Researcher: The binder covers a largely helical patch on the curamycin polyketide synthase acyl carrier protein from Kitasatosporales. It is a minibinder of 78 residues.

Target: MSNGPLTFEELASVINSCAGVPVSGEELAGDPLRSFADLNVDSLGLLGIVAELERRYGIPLGTEAEQCASPHELLNFVNAQITSGV

Starting binder: SNNLLPRIVNVIRAIPGLDDPEALERRARELQAAFDGASKDEQKRIAVDFVEEQKRKYGPKYARKFPLLIPAVAKQFQ

In silico complex, binder last:
């Protein structure tokens, strides 16, 4: 079980493995406005990414995570959940 | 694509604490041959029915994932 924080390197790895989209952590970090749509990650792909992150971190992320428009938004959301006590 | 059923399995099996993930994987393998040989309309039916079957099996405990999954699967055939 991962303890965080989620990095762009790890998120890029999950995007590659769960959605089949080749992207690096540096590419994600360097373009905060890049959307999942810009990366050709479809809604099924995003569901897979969120499910894998929930599995790794042992926390529910909810439908809000599944509606994030960008990797930057998702990373910030996930890290907020990891640090949230309640 | 012919990898749709494995992609669906990956979403469902990643649900934390999912009961009996081996049965999920086995069910997808059972459907794979029919899926591979099916027309696009039949592939959509097989995939949506597979998700609905899992929703009935796991739904009360894991209901959050299925409302978004069904439309995401159907969209693969647009």
């Amino acid at each position: 079980m991962s303890n965080g924080p989620l990095t762009f390197e790890e998120l890029a790895s999950v995007i590659n493995s769960c959605a089949g989209v080749p992207v690096s952590g540096e590419e994600l970090a360097g373009d905060p406005l890049r959307s999942f749509a810009d990366l050709n990650v479809d809604s099924l792909g995003l569901l897979g990414i969120v499910a894998e992150l929930e599995r790794r971190y042992g926390i529910p992320l909810g439908t809000e995570a599944e509606q994030c428009a960008s990797p930057h938004e998702l990373l910030n959301f996930v890290n907020a959940q990891i640090t949230s006590g309640v | 694509s012919n990898n749709l059923l494995p992609r669906i399995v990956n979403v469902i099996r990643a649900i934390p604490g999912l009961d009996d993930p081996e049965a999920l994987e086995r069910r997808a393998r059972e459907l794979q041959a029919a899926f591979d040989g099916a027309s696009k309309d039949e592939q959509k039916r097989i995939a949506v029915d597979f998700v609905e079957e899992q929703k009935r099996k796991y739904g009360p405990k894991y209901a959050r994932k299925f409302p978004l999954l069904i439309p995401a699967v159907a969209k693969q055939f647009q």

What does that surface offer?

Modeller: The target's L44, L47, G48 and A51 form a nonpolar strip, bordered by acidic D42, E54 and E66. The binder lays its first and fourth helices across it. All structures and binding effects here are computed, and none is measured.

Researcher: What happens if the binder takes R to Q at position 64, K to H at 65 and A to Y at 72?

Modeller: The variant is predicted to bind far more weakly. Originally, the binder's R64 and K65 form salt bridges with the target's E54 and E66, while A72 sits against target S43 and L44. No reliable pose emerges now, so lost charge and crowding by tyrosine are only inferred causes.

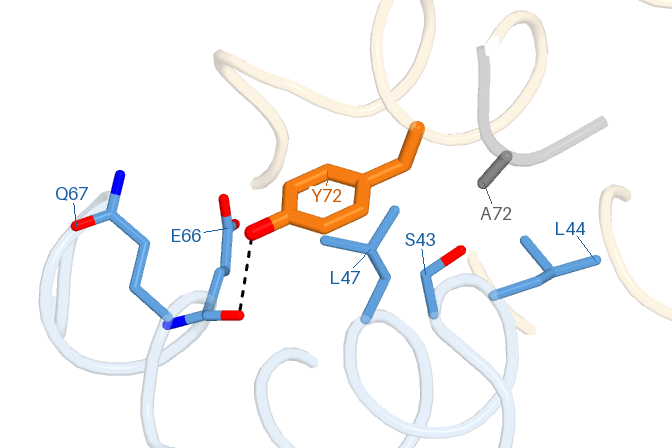
A to Y at position 72 near target S43, L44 and L47, with the old side chain gray, the new one orange and target residues blue. These views use one predicted model apiece and draw its polar contacts as dashes; some don't hold up in repeat predictions, and the text doesn't count them.

Researcher: And R to L at position 7, A to L at 72 and Q to M at 76?

Modeller: Predicted affinity decreases sharply. The binder's R7, in the first helix, and Q76, in the fourth, hold the target's D42 by a salt bridge and a hydrogen bond. Nonpolar replacements can supply neither, and leucine may crowd position 72, but the placement is too uncertain to tell.

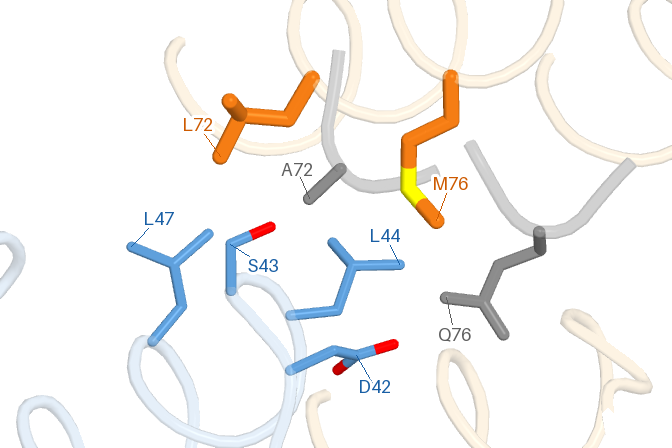
A to L at position 72 and Q to M at 76, near target D42, S43 and L44.

Researcher: What about R to W at position 7, R to K at 64 and K to V at 75?

Modeller: The predicted effect is strongly negative, with no dependable pose. Lysine keeps the charge at 64, and the binder's K75 only grazed target S43. Losing the salt bridge to target D42 is a plausible cause, though it is not isolated.

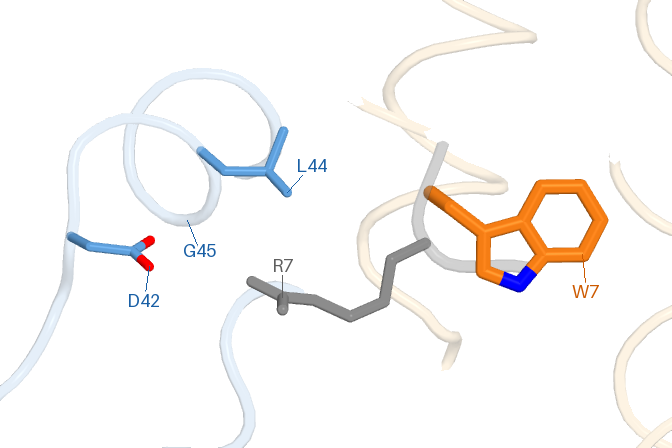
R to W at position 7, near target D42, L44 and G45.

Researcher: How about A to G at position 28, K to L at 44 and L to A at 68?

Modeller: This variant is predicted to bind more tightly and becomes the best design so far. The binder's L68, in the fourth helix, lay against target L47, T63 and E66; alanine keeps only L47. A methyl group may fit more comfortably there. Binder positions 28 and 44, in the middle helices, make no lasting target contact but could still contribute.

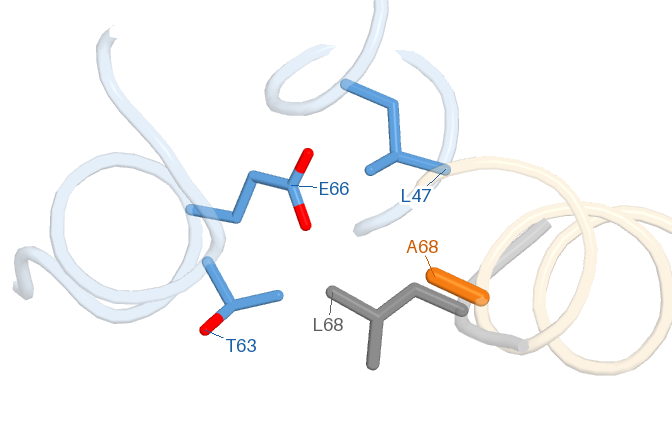
L to A at position 68, near target L47, T63 and E66.

Researcher: From that design, what do I to E at position 15 and P to N at 16 do?

Modeller: They give a poorer predicted binder. In this binder loop, position 15 loses its light touch on target A51, and position 16 shifts from target E54 to R55. The binder's R64 gains a salt bridge with E54, apparently not enough to compensate. Losing proline may loosen the loop.

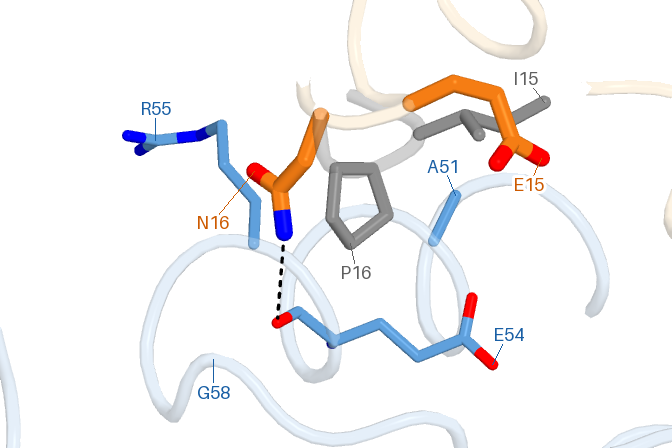
I to E at position 15 and P to N at 16, near target A51, E54 and R55.

Researcher: And A to G at position 38, K to F at 57 and P to D at 67?

Modeller: Predicted affinity increases greatly, making this the best design so far. These positions, in a loop, the third helix and the fourth, have no steady target contact before or after. The binder's R64 does gain a salt bridge with target E66. Removing a helical proline might help position it, but the contacts cannot say which edit matters.

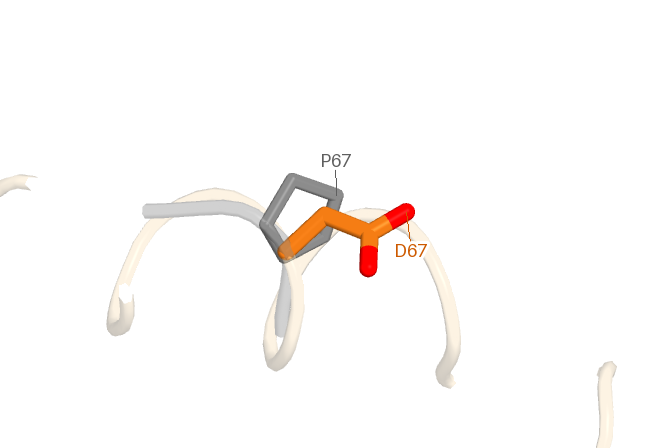
P to D at position 67, with no target residue close enough to be drawn.

Researcher: What follows from Y to F at position 62 and K to E at 75?

Modeller: The predicted effect is positive, and both edits join the best design so far. Where lysine brushed the target's S43, the binder's E75 hydrogen-bonds to it. A carboxylate is a good acceptor for serine, which may explain the gain. Binder loop position 62 has no steady target contact either way, but cannot be ruled out.

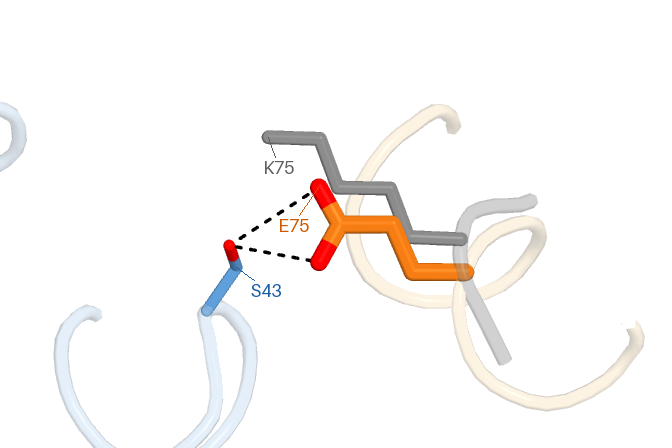
K to E at position 75, beside target S43.

Researcher: What about A to S at position 68, L to S at 69 and A to E at 72?

Modeller: That is a much poorer predicted binder. The original fourth-helix side chains cover the target's L47 and L44. The variant has no trustworthy pose, but polar groups would probably be costly to bury against those leucines.

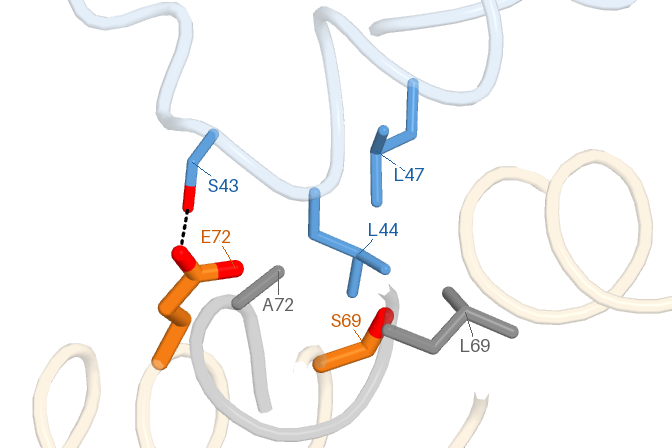
A to E at position 72 and L to S at 69, near target S43, L44 and L47.

Researcher: And R to H at position 7, I to W at 8 and K to H at 65?

Modeller: Predicted affinity decreases steeply, and the binder's placement is unresolved. Mostly neutral histidines are likely poor substitutes in the salt bridges to target D42, E54 and E66. The binder's I8 only skimmed target L44, and whether tryptophan fits there is unclear.

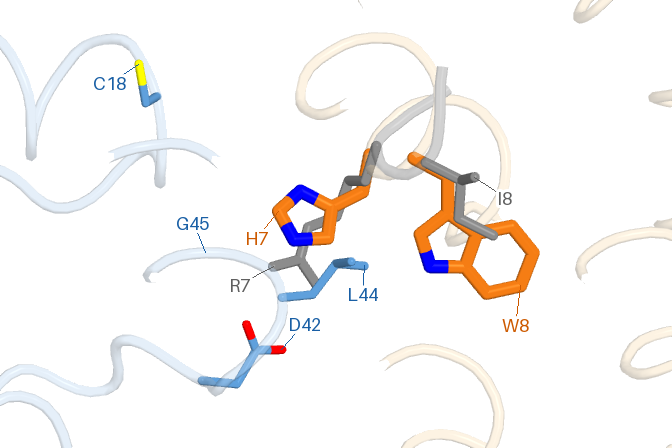
R to H at position 7 and I to W at 8, near target C18, D42 and L44.

Researcher: How do V to M at position 11 and R to Q at 64 fare?

Modeller: The variant is predicted to bind much more weakly. The binder's V11, in the first helix, nestles against target L44, L47 and G48; methionine loses G48. Glutamine at 64 gives up both the salt bridge to target E66 and the packing on G62 and T63. Either loss could matter.

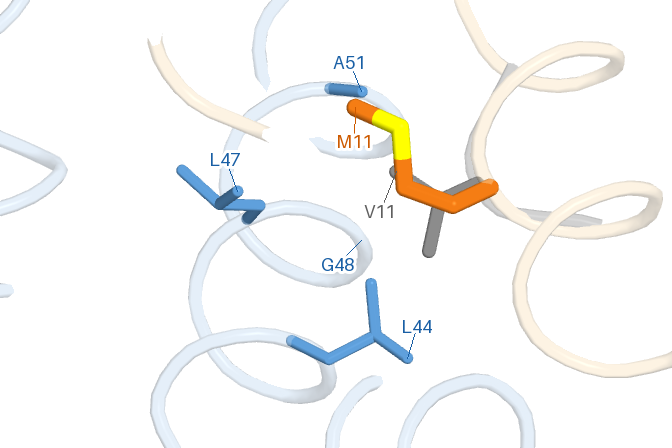
V to M at position 11, near target L44, L47 and G48.

Researcher: What about A to G at both positions 14 and 68?

Modeller: The predicted effect is large and negative. The binder's G14 just reaches target A51 and R55, while G68 barely retains the L47 contact that alanine made. Binder Q76 gains target L44, but V11 loses L44 and G48, and P16 loses R55. Glycine offers little packing surface and may destabilize both helices.

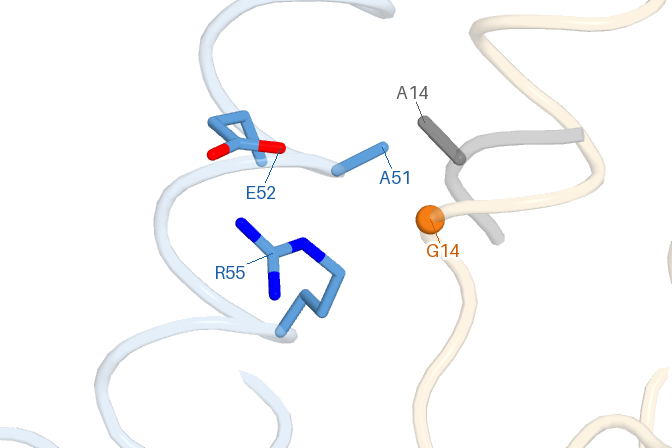
A to G at position 14, near target A51, E52 and R55.

Researcher: And K to T at position 65, L to I at 69 and A to V at 72?

Modeller: Predicted affinity decreases greatly, with no convincing pose. Threonine cannot replace the salt bridges to target E54 and E66. All three new side chains also branch next to the backbone, which may strain the fourth helix where it meets target L44 and L47.

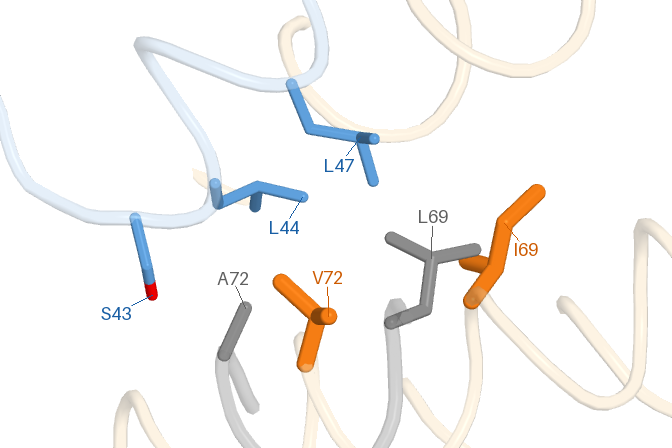
A to V at position 72 and L to I at 69, near target S43, L44 and L47.

Researcher: What do R to K at position 7, V to Y at 11 and L to V at 69 give?

Modeller: A far poorer predicted binder. Lysine preserves the contacts with target D42 and L44, so suspicion falls on the other edits. Tyrosine keeps target L47 but trades L44 and G48 for A51, and the shorter valine only grazes L44 and L47. The nonpolar fit seems to suffer.

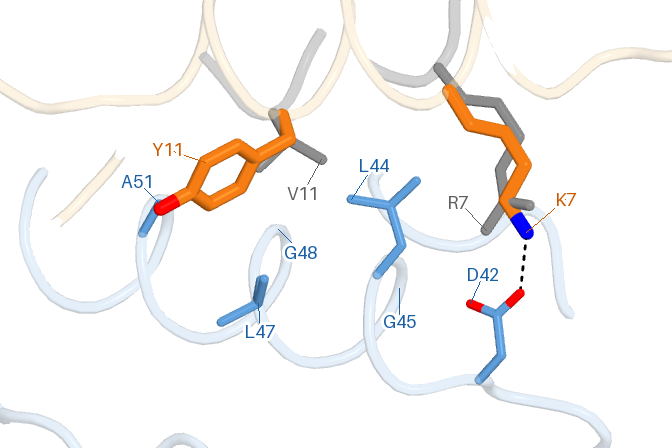
V to Y at position 11 and R to K at 7, near target D42, L44, L47 and A51.

Researcher: And P to D at position 16, R to T at 64 and E to L at 75?

Modeller: This variant is predicted to bind more weakly. Aspartate keeps target R55 but loses E54, threonine drops the salt bridge to E66 and scarcely reaches T63, and leucine cannot hydrogen-bond to S43. The binder's A14 packs more closely on target A51, evidently too little to offset these losses.

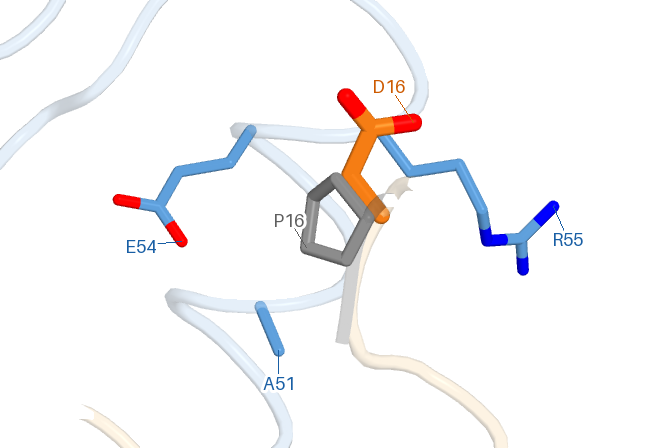
P to D at position 16, near target A51, E54 and R55.

Researcher: How about R to F at position 7, V to W at 11 and A to T at 68?

Modeller: The predicted effect is heavily negative, and no pose is reliable. Phenylalanine cannot pair with target D42, while tryptophan and threonine may be too bulky where valine and alanine met target L47.

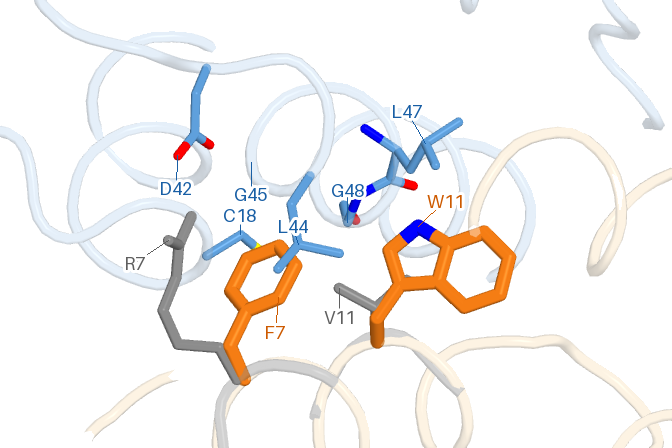
V to W at position 11 and R to F at 7, laid onto the earlier design's pose near target D42, L44 and L47.

Researcher: What about R to Y at position 7, R to Q at 64 and Q to V at 76?

Modeller: Predicted affinity decreases sharply. Tyrosine still lies on target L44 and hydrogen-bonds to the backbone of C18 and G45, but the salt bridge to D42 is gone. Valine loses the hydrogen bond to D42, and glutamine retains only target T63. The new backbone bonds seem a poor exchange for holding the acidic residues.

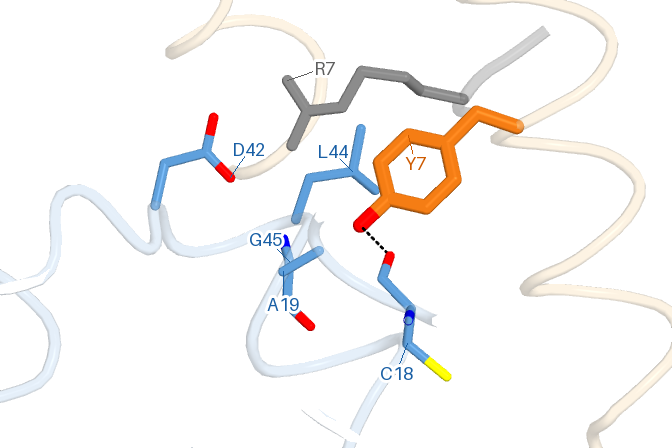
R to Y at position 7, near target C18, D42, L44 and G45.

Researcher: And P to V at position 16, L to F at 69 and A to G at 72?

Modeller: The variant is predicted to bind far more weakly. Valine leaves target E54 and R55, phenylalanine switches from L47 to L44, and glycine just brushes S43. Binder Q76 picks up target L44, but V11 and A68 lose L47, and R64 loses G62. Uncovering L47 may be especially costly.

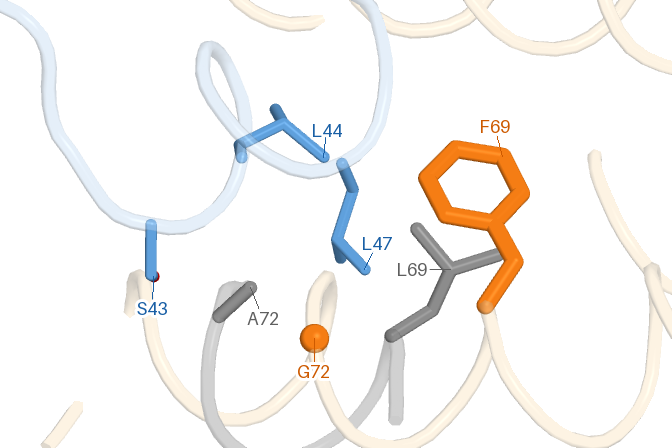
A to G at position 72 and L to F at 69, near target S43, L44 and L47.

Researcher: What happens with A to W at position 14 and A to Y at 68?

Modeller: It is a much poorer predicted binder, despite new contacts. Tryptophan rests on target A51 and R55, and tyrosine leaves L47 for T63 and a hydrogen bond to Q67. Binder K65 and Q76 add packing, but V11 loses target L44 and G48, and P16 loses E54. The rings probably push the helices out of position.

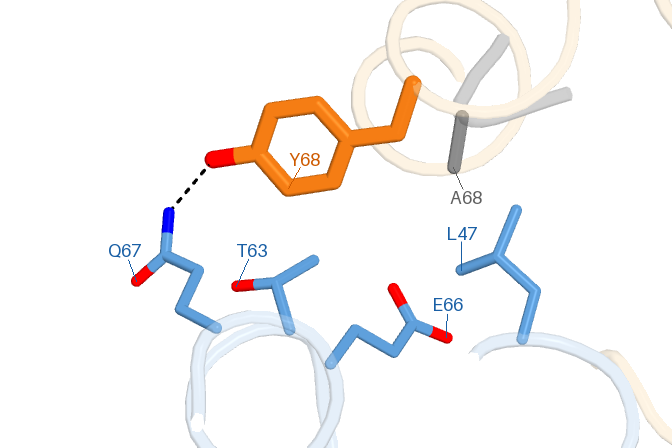
A to Y at position 68, near target L47, T63, E66 and Q67.

Researcher: Which design is best overall?

Modeller: The one completed by Y to F at position 62 and K to E at 75, which also carries G28, G38, L44, F57, D67 and A68. It is predicted to bind far more tightly than the start, with a confidently modelled interface.

Final binder: SNNLLPRIVNVIRAIPGLDDPEALERRGRELQAAFDGGSKDEQLRIAVDFVEEQKRFYGPKFARKFDALIPAVAEQFQ

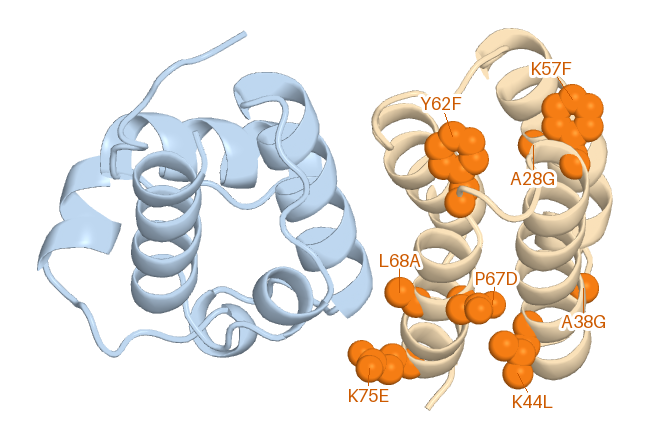
The final complex, with the target pale blue, the binder pale orange and side chains that differ from the start as orange spheres.

Researcher: So what does this target want from a binder?

Modeller: The predictions favor a close nonpolar fit over the target's L44, L47 and G48, supplied by the binder's V11 and L69 with small alanines at 68 and 72. Around that core, they favor positive side chains at binder positions 7, 64 and 65, facing target D42, E66 and E54. The binder's Q76 and E75 add hydrogen bonds to target D42 and S43, and P16 rests on E54 and R55.

They disfavor aromatic bulk, polar groups or glycine in the core, and neutral replacements for the salt-bridging residues. Because the edits came in groups, these preferences are inferred patterns, and no single edit has an established effect.